# Fitting an antibody to a helical patch on a DUF2023 protein

An arginine stands out from a helix of the target, a DUF2023 domain-containing protein, offering a charged tip to pair with and a long side chain to lean against. The binder is an antibody Fv. All structures and binding effects described here are computed predictions, and none has been measured.

Target sequence: MQILLHHVYEYNKGLRSLVLHTMSSNERFKTEELLTRKGISYSLQYVNSNKINVFFGKEQCIKIIKSFGEKSLSNFTDEEDFILGVMLGYDRTQQCDRYIKRKGLDPKFIEKKQIS

Starting design: VH: EVQLQQSGPELVQPGASVKISCKTSGYTPKILSVHWVKQSHGKSLEWIGGIYYKSGETSYKQSFKDKATLTVDKSSSTAYMELNSLTSEDSAVYYCATGLKAYWGQGTLVTVSA VL: DILLTQSPAILSVSPGERVSFSCRASQSVDIDLHWFQQRINGSPRLLIEYASIRLSGIPSRFSGSGSGTDFTLTINSVESEDIADYYCQQGYSEVTTFGSGTKLEIK

The predicted pose of the binder on its target:
């Protein structure tokens, strides 16, 4: 709860559009009650029986997350993974590099390196 | 803004049952669960149990498991608590509240008379 | 069940004074400790959640602190409208419990 409350504080200050927080499943109902009372859009996914992923933030971001369907982060497509990283505010260049690597779309790096 | 409106006071005989209602109104915030709290005259607050609107799932304090029955009617946005086999020790004010207890009903006085 | 012990049972102060309410848990409740005000003939009103977070609309003279087993509610300048009973409540365990209460009186 303490880390979640800090994330909620940062979100309310406008520092983030989407937050992802992994926490104990025992805290699920308290988390839902808190976010609902504060009018914050959210989506919850079980990681396993003991842990949940809580996505919360701007309604538009949550609608996009929900459109991916109920599945673990490891089963996100390369496009979904990229969209998530951008929405979480991760470095855009790093997310682009991550996407290129996952898709295998960079034959130019191989050719570019071969001059000695 | 959320309001919780409880049914009026009850004067009942020992051994009877009573059913108290708690109607939620207003659009925000949404109500996910309702909890019930007992306050005997001059005493502290005692949690009885809670119920989730969507699933109907209930949770009770052990001492109230055979005393109280919690239900909800989703169509009317109303939660209910039935107290059975009433004794003078059940005379109290009973409150309903939201799951994190940020919003409370006005209370329902139950008086069990001889 | 987690026992919450509030002390003292009665606080008697003059308007404008700083007052502190104590709540001690029989075991750690982390930060899952909340403070309520109940005026005479009124319903409980949540003032502070999670030890220190003031709810919207609660005057800034109210503040809370503590974690684990020892918690404090403070009113930094008491006003006549603060005459009430004050309760702590823990949400850490499945069975939530309330403290015995402290009555605030104005001299």
């Amino acid at each position: 709860m303490q880390i979640l409350l800090h994330h909620v504080y940062e979100y309310n200050k406008g520092l983030r559009s989407l937050v992802l927080h992994t926490m104990s499943s025992n805290e699920r109902f308290k988390t839902e009650e808190l976010l609902t009372r504060k009018g914050i859009s959210y989506s919850l996914q079980y990681v396993n029986s003991n842990k949940i992923n809580v996505f919360f933030g701007k309604e538009q971001c949550i609608k996009i997350i929900k459109s991916f369907g109920e599945k673990s982060l490891s089963n996100f497509t390369d496009e979904e993974d990229f969209i998530l990283g951008v929405m979480l505010g991760y470095d855009r260049t790093q997310q682009c590099d991550r996407y290129i690597k996952r898709k295998g779309l960079d034959p130019k790096f191989i050719e570019k390196k071969q001059i000695s | 803004e959320v309001q919780l409106q409880q049914s009026g006071p009850e004067l009942v005989q020992p051994g009877a049952s009573v059913k108290i209602s708690c109607k939620t109104s207003g659009y925000t915030p949404k109500i996910l669960s309702v909890h019930w709290v007992k306050q005997s005259h001059g005493k502290s607050l005692e949690w009885i149990g809670g119920i989730y609107y969507k699933s109907g799932e209930t949770s009770y304090k052990q001492s109230f498991k055979d005393k109280a029955t919690l239900t909800v009617d989703k169509s009317s946005s109303t939660a209910y608590m039935e107290l059975n086999s009433l004794t003078s020790e059940d005379s109290a004010v009973y409150y309903c509240a939201t799951g994190l207890k940020a919003y409370w009903g006005q209370g329902t006085l139950v008086t069990v008379s001889a | 069940d987690i026992l919450l012990t509030q002390s003292p049972a009665i606080l008697s102060v003059s308007p404008g004074e700083r007052v502190s309410f104590s709540c001690r848990a029989s075991q750690s409740v982390d930060i899952d400790l909340h403070w309520f005000q109940q005026r005479i003939n009124g319903s409980p009103r949540l003032l502070i959640e999670y030890a220190s977070i003031r709810l919207s609309g609660i005057p800034s003279r109210f503040s809370g602190s503590g974690s684990g087993t020892d918690f404090t509610l403070t009113i930094n300048s008491v006003e006549s409208e603060d005459i009430a009973d004050y309760y702590c409540q823990q949400g850490y365990s499945e069975v939530t419990t309330f403290g015995s209460g402290t009555k605030l009186e104005i001299k």

H: and L: mark the binder's heavy and light chains, and target residues have no prefix. Numbering is sequential along each chain, without an antibody scheme.

That arginine, Arg37, starts out salt-bridged to L:Glu49 and flanked by H:Pro29, H:Ala102 and H:Tyr103. Nearby, Glu33 hydrogen-bonds to H:Ser33, and Lys30 pairs with L:Asp32. Each mutant is made from and compared with the baseline, the best design so far.

## 1. CDR-H2 and CDR-L2

Does the antibody bind better with H:Tyr52→Phe/L:Tyr50→Ile?

Prediction: No, far worse. In the baseline, H:Tyr52 rests against Phe29, and L:Tyr50 covers Met1 and Leu5. One loses its hydroxyl and the other its whole ring. The mutant cannot be placed reliably on the target, so contacts cannot tell us which loss matters.

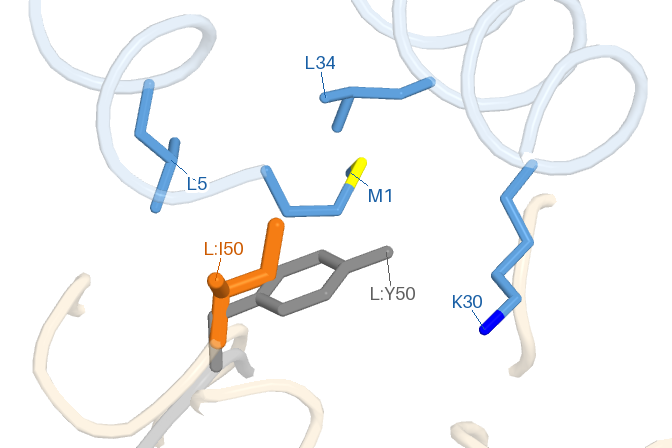
L:Tyr50→Ile is shown with the old side chain in gray, the new in orange, and target residues Met1, Leu5, Lys30 and Leu34 in blue. Only one of the repeated predictions is pictured each time, with dashes for its possible hydrogen bonds; the text counts only contacts that most of the models share.

## 2. CDR-H3 and CDR-L2

What does H:Gly99→Asn/L:Ile53→Pro do to the interaction?

Prediction: It loosens it. Where glycine only grazes Glu33, H:Asn99 makes backbone hydrogen bonds with Glu33 and Arg37 and leans on Arg37. However, L:Pro53 gives up isoleucine's hydrophobic contact with Leu5, and H:Leu32 leaves Thr36. These losses may outweigh the gains.

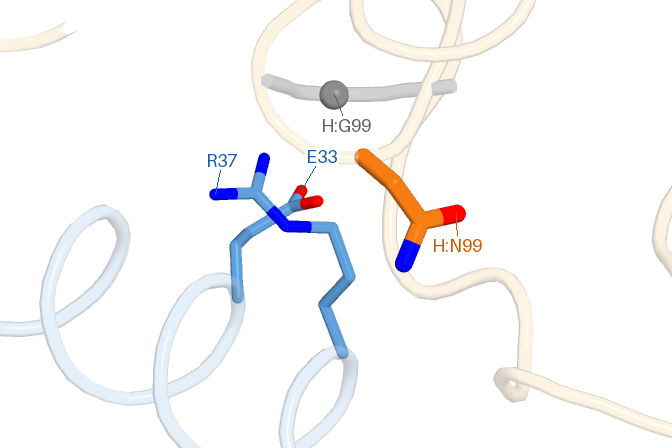
H:Gly99→Asn is shown with Glu33 and Arg37.

## 3. A leucine and a tyrosine

What happens to binding in the H:Leu100→Val/L:Tyr50→Trp mutant?

Prediction: It likely drops sharply. Valine shortens the side chain that reaches Glu33 and Leu34, while tryptophan enlarges the one over Met1 and Leu5. Both remain hydrophobic, so shape may be the trouble, but no dependable pose emerges to check this.

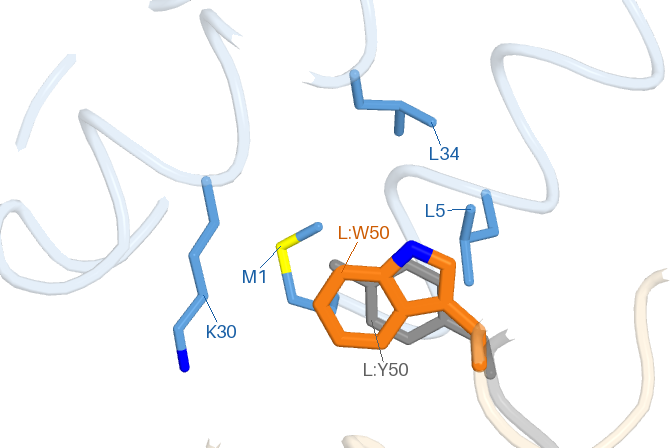
L:Tyr50→Trp is shown with Met1, Leu5, Lys30 and Leu34.

## 4. CDR-H1 and CDR-H3

Would you expect H:Leu32→Tyr/H:Ala102→Arg to help the antibody engage?

Prediction: No, it should hinder engagement severely. H:Leu32 lies across Glu32, Glu33 and Thr36, and H:Ala102 touches Arg37. Tyrosine might crowd the helix, and the new arginine might repel Arg37. Both are guesses, since the mutant's placement is uncertain.

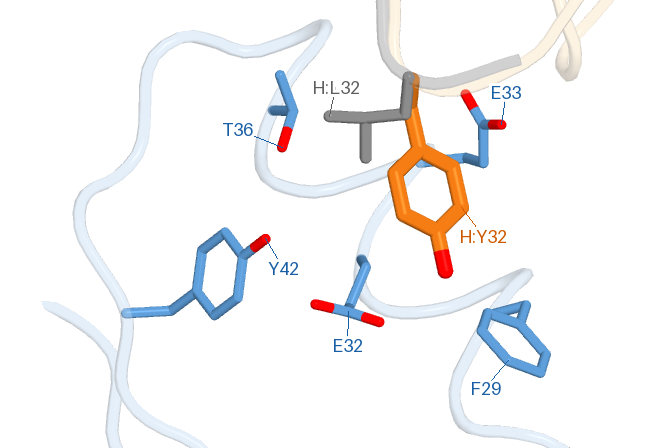
H:Leu32→Tyr is laid onto the baseline pose beside Phe29, Glu32, Glu33, Thr36 and Tyr42.

## 5. One ring added, one removed

Is binding tighter, looser or the same with H:Leu32→Phe/H:Tyr103→Ser?

Prediction: Looser. H:Phe32 keeps leucine's contacts with Glu32 and Glu33 but trades Thr36 for Phe29. The small H:Ser103 fails to hold Arg37 as tyrosine does, and H:Pro29 also loses Arg37. Uncovering the arginine is a plausible cost.

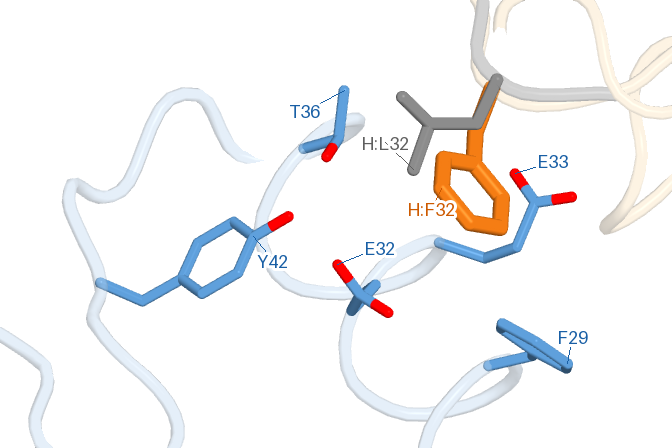
H:Leu32→Phe is shown with Phe29, Glu32, Glu33, Thr36 and Tyr42.

## 6. Neighbors in CDR-H1

Does the antibody bind better with H:Pro29→Asp/H:Lys30→Asn?

Prediction: No, worse. H:Asn30 settles against Thr36, which the lysine only brushes. Yet H:Asp29 loses proline's contact with Arg37 and forms no lasting replacement. An opposite charge nearby does not guarantee a salt bridge.

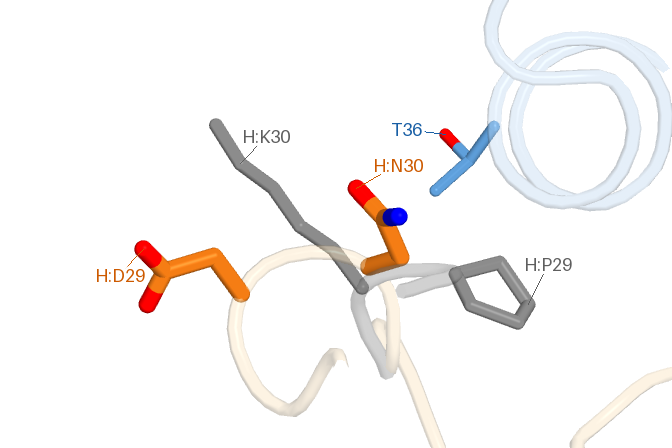
H:Pro29→Asp/H:Lys30→Asn is shown near Thr36, with the old binder laid onto the new pose.

## 7. Neighbors in CDR-H3

What does H:Ala102→Val/H:Tyr103→Thr do to the interaction?

Prediction: It weakens it. Valine preserves alanine's contact with Arg37, but threonine loses the tyrosine's, and H:Pro29 again parts from Arg37. The echo of mutant 5 suggests that a broad ring at H:103 suits the arginine.

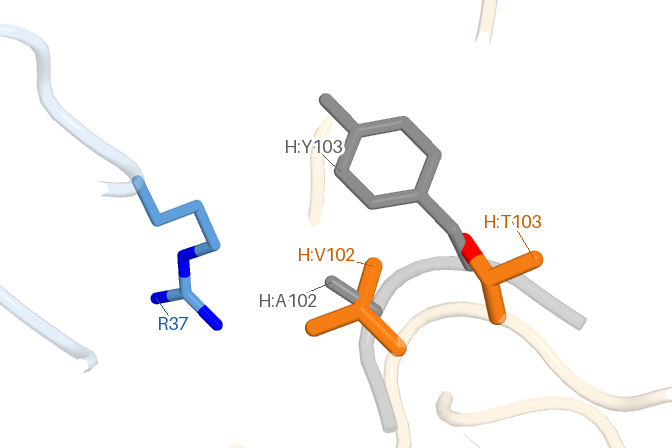
H:Ala102→Val/H:Tyr103→Thr is shown with Arg37.

## 8. Two leucines turn aromatic

What happens to binding with H:Leu100→Phe/L:Leu55→Trp?

Prediction: It likely goes down. H:Phe100 leaves Glu33 and Leu34 for Arg37, and L:Trp55 reaches Arg37 from a previously unengaged position. Meanwhile, H:Pro29 and H:Tyr103 lose that arginine. The new rings seem to displace its existing partners.

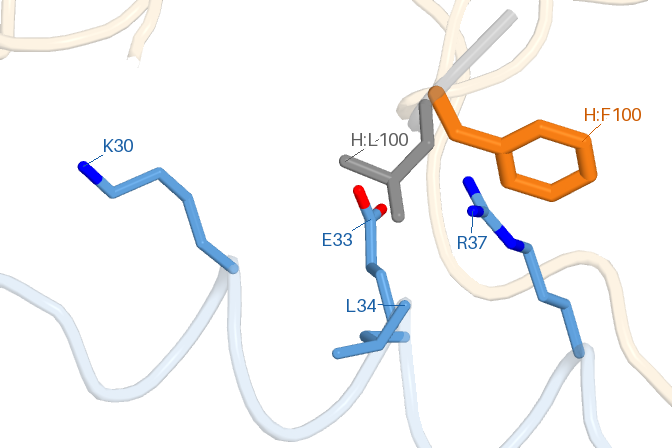
H:Leu100→Phe is shown with Lys30, Glu33, Leu34 and Arg37.

## 9. CDR-H3 and CDR-L3

Would you expect H:Lys101→Phe/L:Tyr92→Gln to help the antibody engage?

Prediction: Yes, it should help, and this mutant replaces the starting design as baseline. H:101 makes no stable target contact before or after, and L:92 only skims Lys30 in either form.

Elsewhere, backbone hydrogen bonds appear between H:Ser33 and Glu33 and between H:Gly99 and Arg37. H:Leu100 gains Lys30, although H:Pro29 loses Arg37. The benefit looks indirect, perhaps through loop positioning, and neither change can claim it alone.

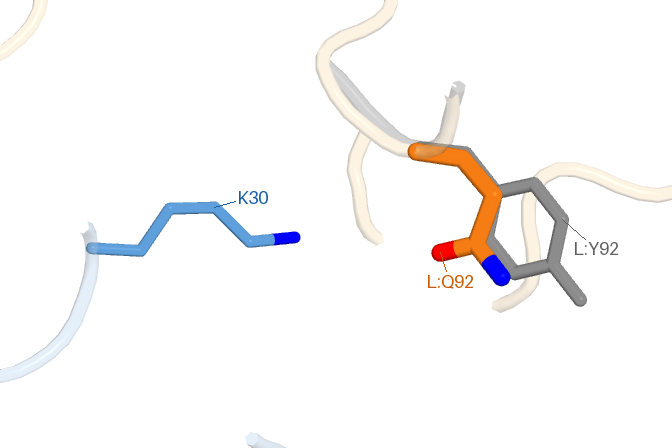
L:Tyr92→Gln is shown with Lys30.

## 10. CDR-H2 and CDR-H3

Is binding tighter, looser or the same with H:Tyr52→Pro/H:Gly99→Ala?

Prediction: Much looser. Proline removes the ring lying against Phe29 and constrains the backbone. Alanine adds a methyl group where glycine hydrogen-bonds to Arg37. With no trustworthy pose for the mutant, the cause stays open.

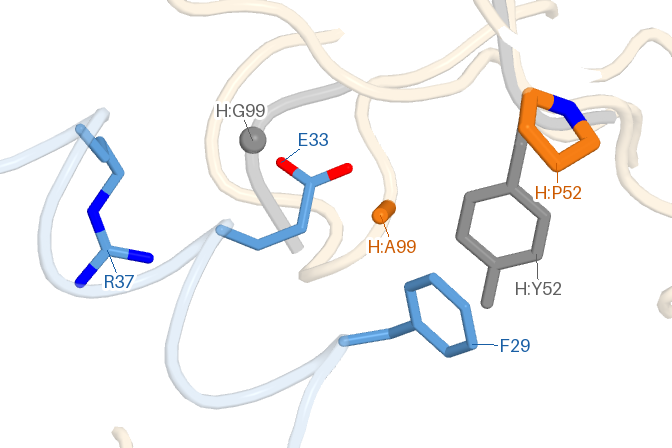
H:Tyr52→Pro/H:Gly99→Ala is laid onto the baseline pose beside Phe29, Glu33 and Arg37.

## 11. One tyrosine out, another in

Does the antibody bind better with H:Tyr52→Lys/H:Leu100→Tyr?

Prediction: No, about the same, so the baseline stays. H:Lys52 keeps the Phe29 contact. H:Tyr100 merely grazes Glu33, whereas leucine presses on Lys30 and Glu33, and H:Ser33 loses its backbone bond to Glu33. In possible compensation, H:Leu32 and H:Ser33 reach Phe29, and L:Ile31 reaches Met1.

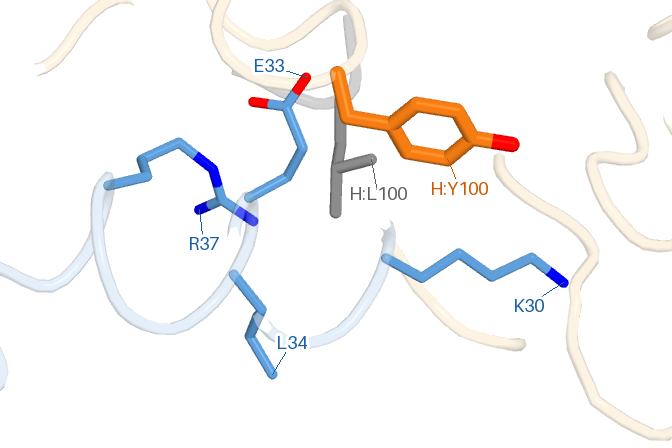
H:Leu100→Tyr is shown with Lys30, Glu33, Leu34 and Arg37.

## 12. An adjacent glycine and leucine

What does H:Gly99→Asn/H:Leu100→Met do to the interaction?

Prediction: It loosens it greatly. H:Asn99 touches Arg37 but lacks glycine's backbone bond to it. The flexible H:Met100 keeps Glu33 but drops Lys30, and the backbone bond between H:Ser33 and Glu33 disappears. Undoing the contacts gained in mutant 9 may explain part of the decline.

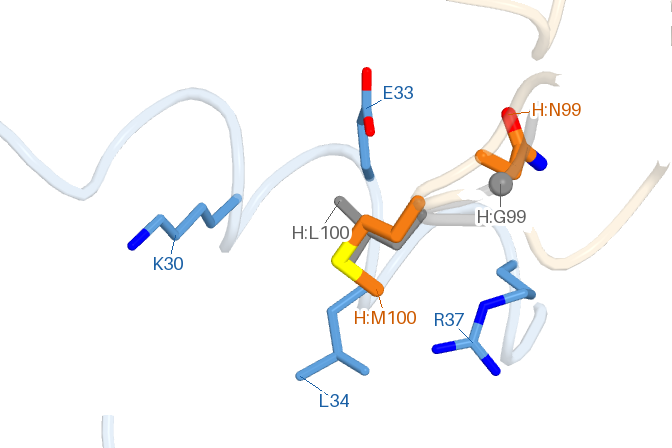
H:Gly99→Asn/H:Leu100→Met is shown with Lys30, Glu33, Leu34 and Arg37.

## 13. CDR-H3 and CDR-L1

What happens to binding with H:Gly99→Asp/L:Asp32→Gln?

Prediction: It likely falls steeply. L:Asp32 sits near the like-charged Glu27 but forms a salt bridge with Lys30, which neutral glutamine cannot do. H:Asp99 puts an acid near Glu33, in place of the glycine bonded to Arg37. Either could hurt, but the mutant has no reliable pose to inspect.

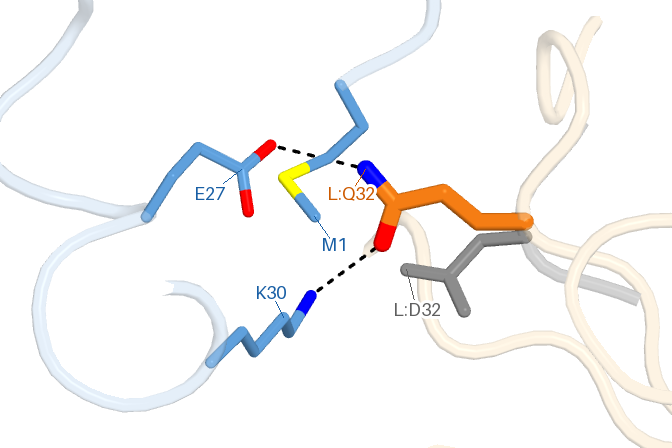
L:Asp32→Gln is shown with Met1, Glu27 and Lys30.

## 14. CDR-H1 and CDR-H2

Would you expect H:Lys30→Pro/H:Tyr52→Arg to help the antibody engage?

Prediction: Yes, it should, and both changes join the baseline. H:Arg52 takes over tyrosine's contact with Phe29. H:Pro30 only brushes Thr36, as lysine does, but neighboring H:Pro29 now rests on it. Proline may steady the loop, and a cation can suit an aromatic ring, though their contributions cannot be separated.

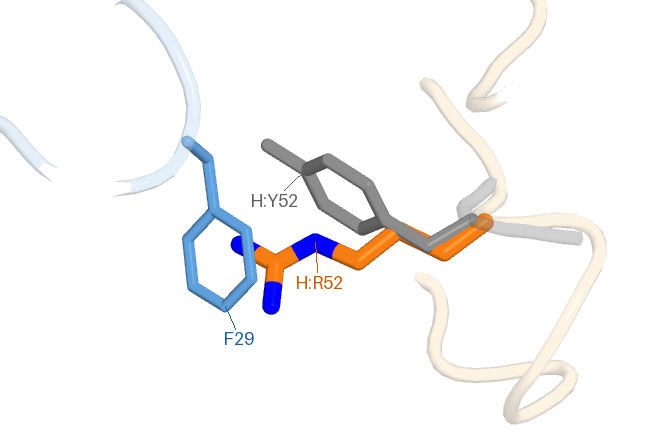
H:Tyr52→Arg is shown with Phe29.

## 15. An isoleucine and a glycine stay, two neighbors change

Is binding tighter, looser or the same with H:Ala102→Gln/H:Tyr103→Ala?

Prediction: Looser. H:Gln102 still meets Arg37 and H:Pro29 regains it, but H:Ala103 loses it. The backbone bonds from H:Ser33 to Glu33 and H:Gly99 to Arg37 vanish, as does H:Leu100's contact with Lys30. The missing tyrosine ring is again a suspect.

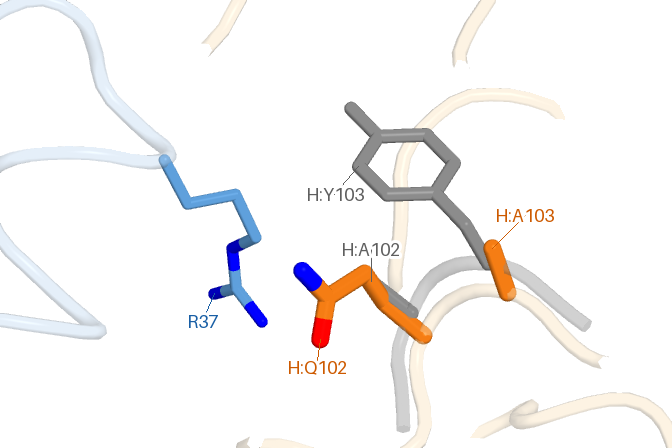
H:Ala102→Gln/H:Tyr103→Ala is shown with Arg37.

## 16. Two aliphatic changes

Does the antibody bind better with H:Ile31→Val/H:Gly99→Leu?

Prediction: Yes, better, and both changes are kept. H:31 has no lasting target contact in either form. H:Leu99 retains glycine's backbone bond to Arg37, adds one to Glu33, and lies against Glu33, Thr36 and Arg37. H:Pro29 gains Arg37 and H:Pro30 gains Thr36, while H:Ser33 loses its backbone bond to Glu33.

Leucine plausibly covers the carbon-rich parts of these polar side chains, though valine may contribute indirectly. The earlier setbacks involving H:99 evidently do not mean that it requires glycine.

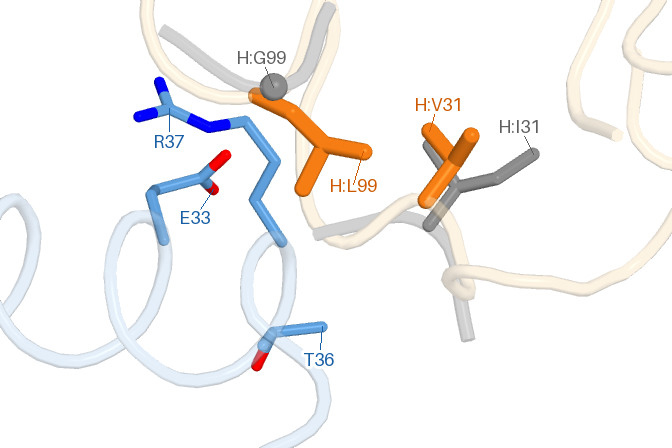
H:Ile31→Val/H:Gly99→Leu is shown with Glu33, Thr36 and Arg37.

## What this target wants

Mutant 16 is the best design overall, predicted to bind far better than the start, with a confidently modelled interface. It carries H:Lys30→Pro/H:Ile31→Val/H:Tyr52→Arg/H:Gly99→Leu/H:Lys101→Phe/L:Tyr92→Gln.

Final design: VH: EVQLQQSGPELVQPGASVKISCKTSGYTPPVLSVHWVKQSHGKSLEWIGGIRYKSGETSYKQSFKDKATLTVDKSSSTAYMELNSLTSEDSAVYYCATLLFAYWGQGTLVTVSA VL: DILLTQSPAILSVSPGERVSFSCRASQSVDIDLHWFQQRINGSPRLLIEYASIRLSGIPSRFSGSGSGTDFTLTINSVESEDIADYYCQQGQSEVTTFGSGTKLEIK

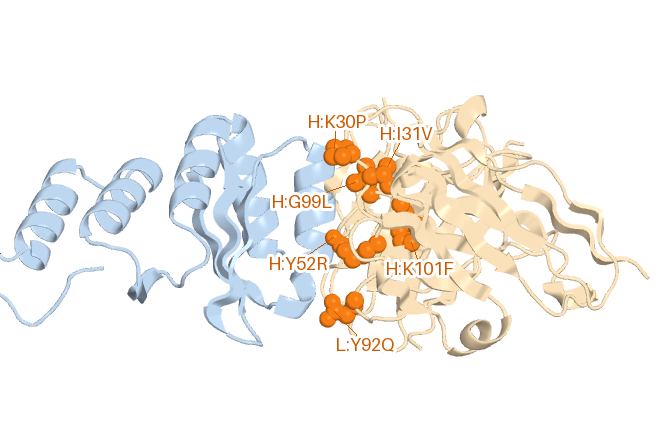
The final complex shows the target in pale blue, the binder in pale orange, and side chains that differ from the start as orange spheres.

The predictions favor covering the helix from Phe29 to Arg37 with largely nonpolar side chains while pairing its charges. Arg37 is surrounded by the H:Tyr103 ring, H:Leu99, H:Ala102 and H:Pro29, with acidic L:Glu49 as its partner. Leucines at H:32, H:99 and H:100 flank Glu33, which hydrogen-bonds to H:Ser33. Prolines at H:29 and H:30 meet Thr36, and arginine at H:52 meets Phe29.

On the light chain, the favored design keeps acidic L:Asp32 and the L:Gly91 backbone for Lys30. L:Tyr50, L:Ile53 and L:Ile31 cover the target's N-terminal patch of Met1, Gln2 and Leu5.

Because every mutant pairs two changes, advice on single positions remains inference. The predictions argue against shrinking H:Tyr103, replacing L:Tyr50, neutralizing L:Asp32, making H:32 aromatic, or putting proline at H:52 or L:53, and they show no gain from replacing H:Leu100.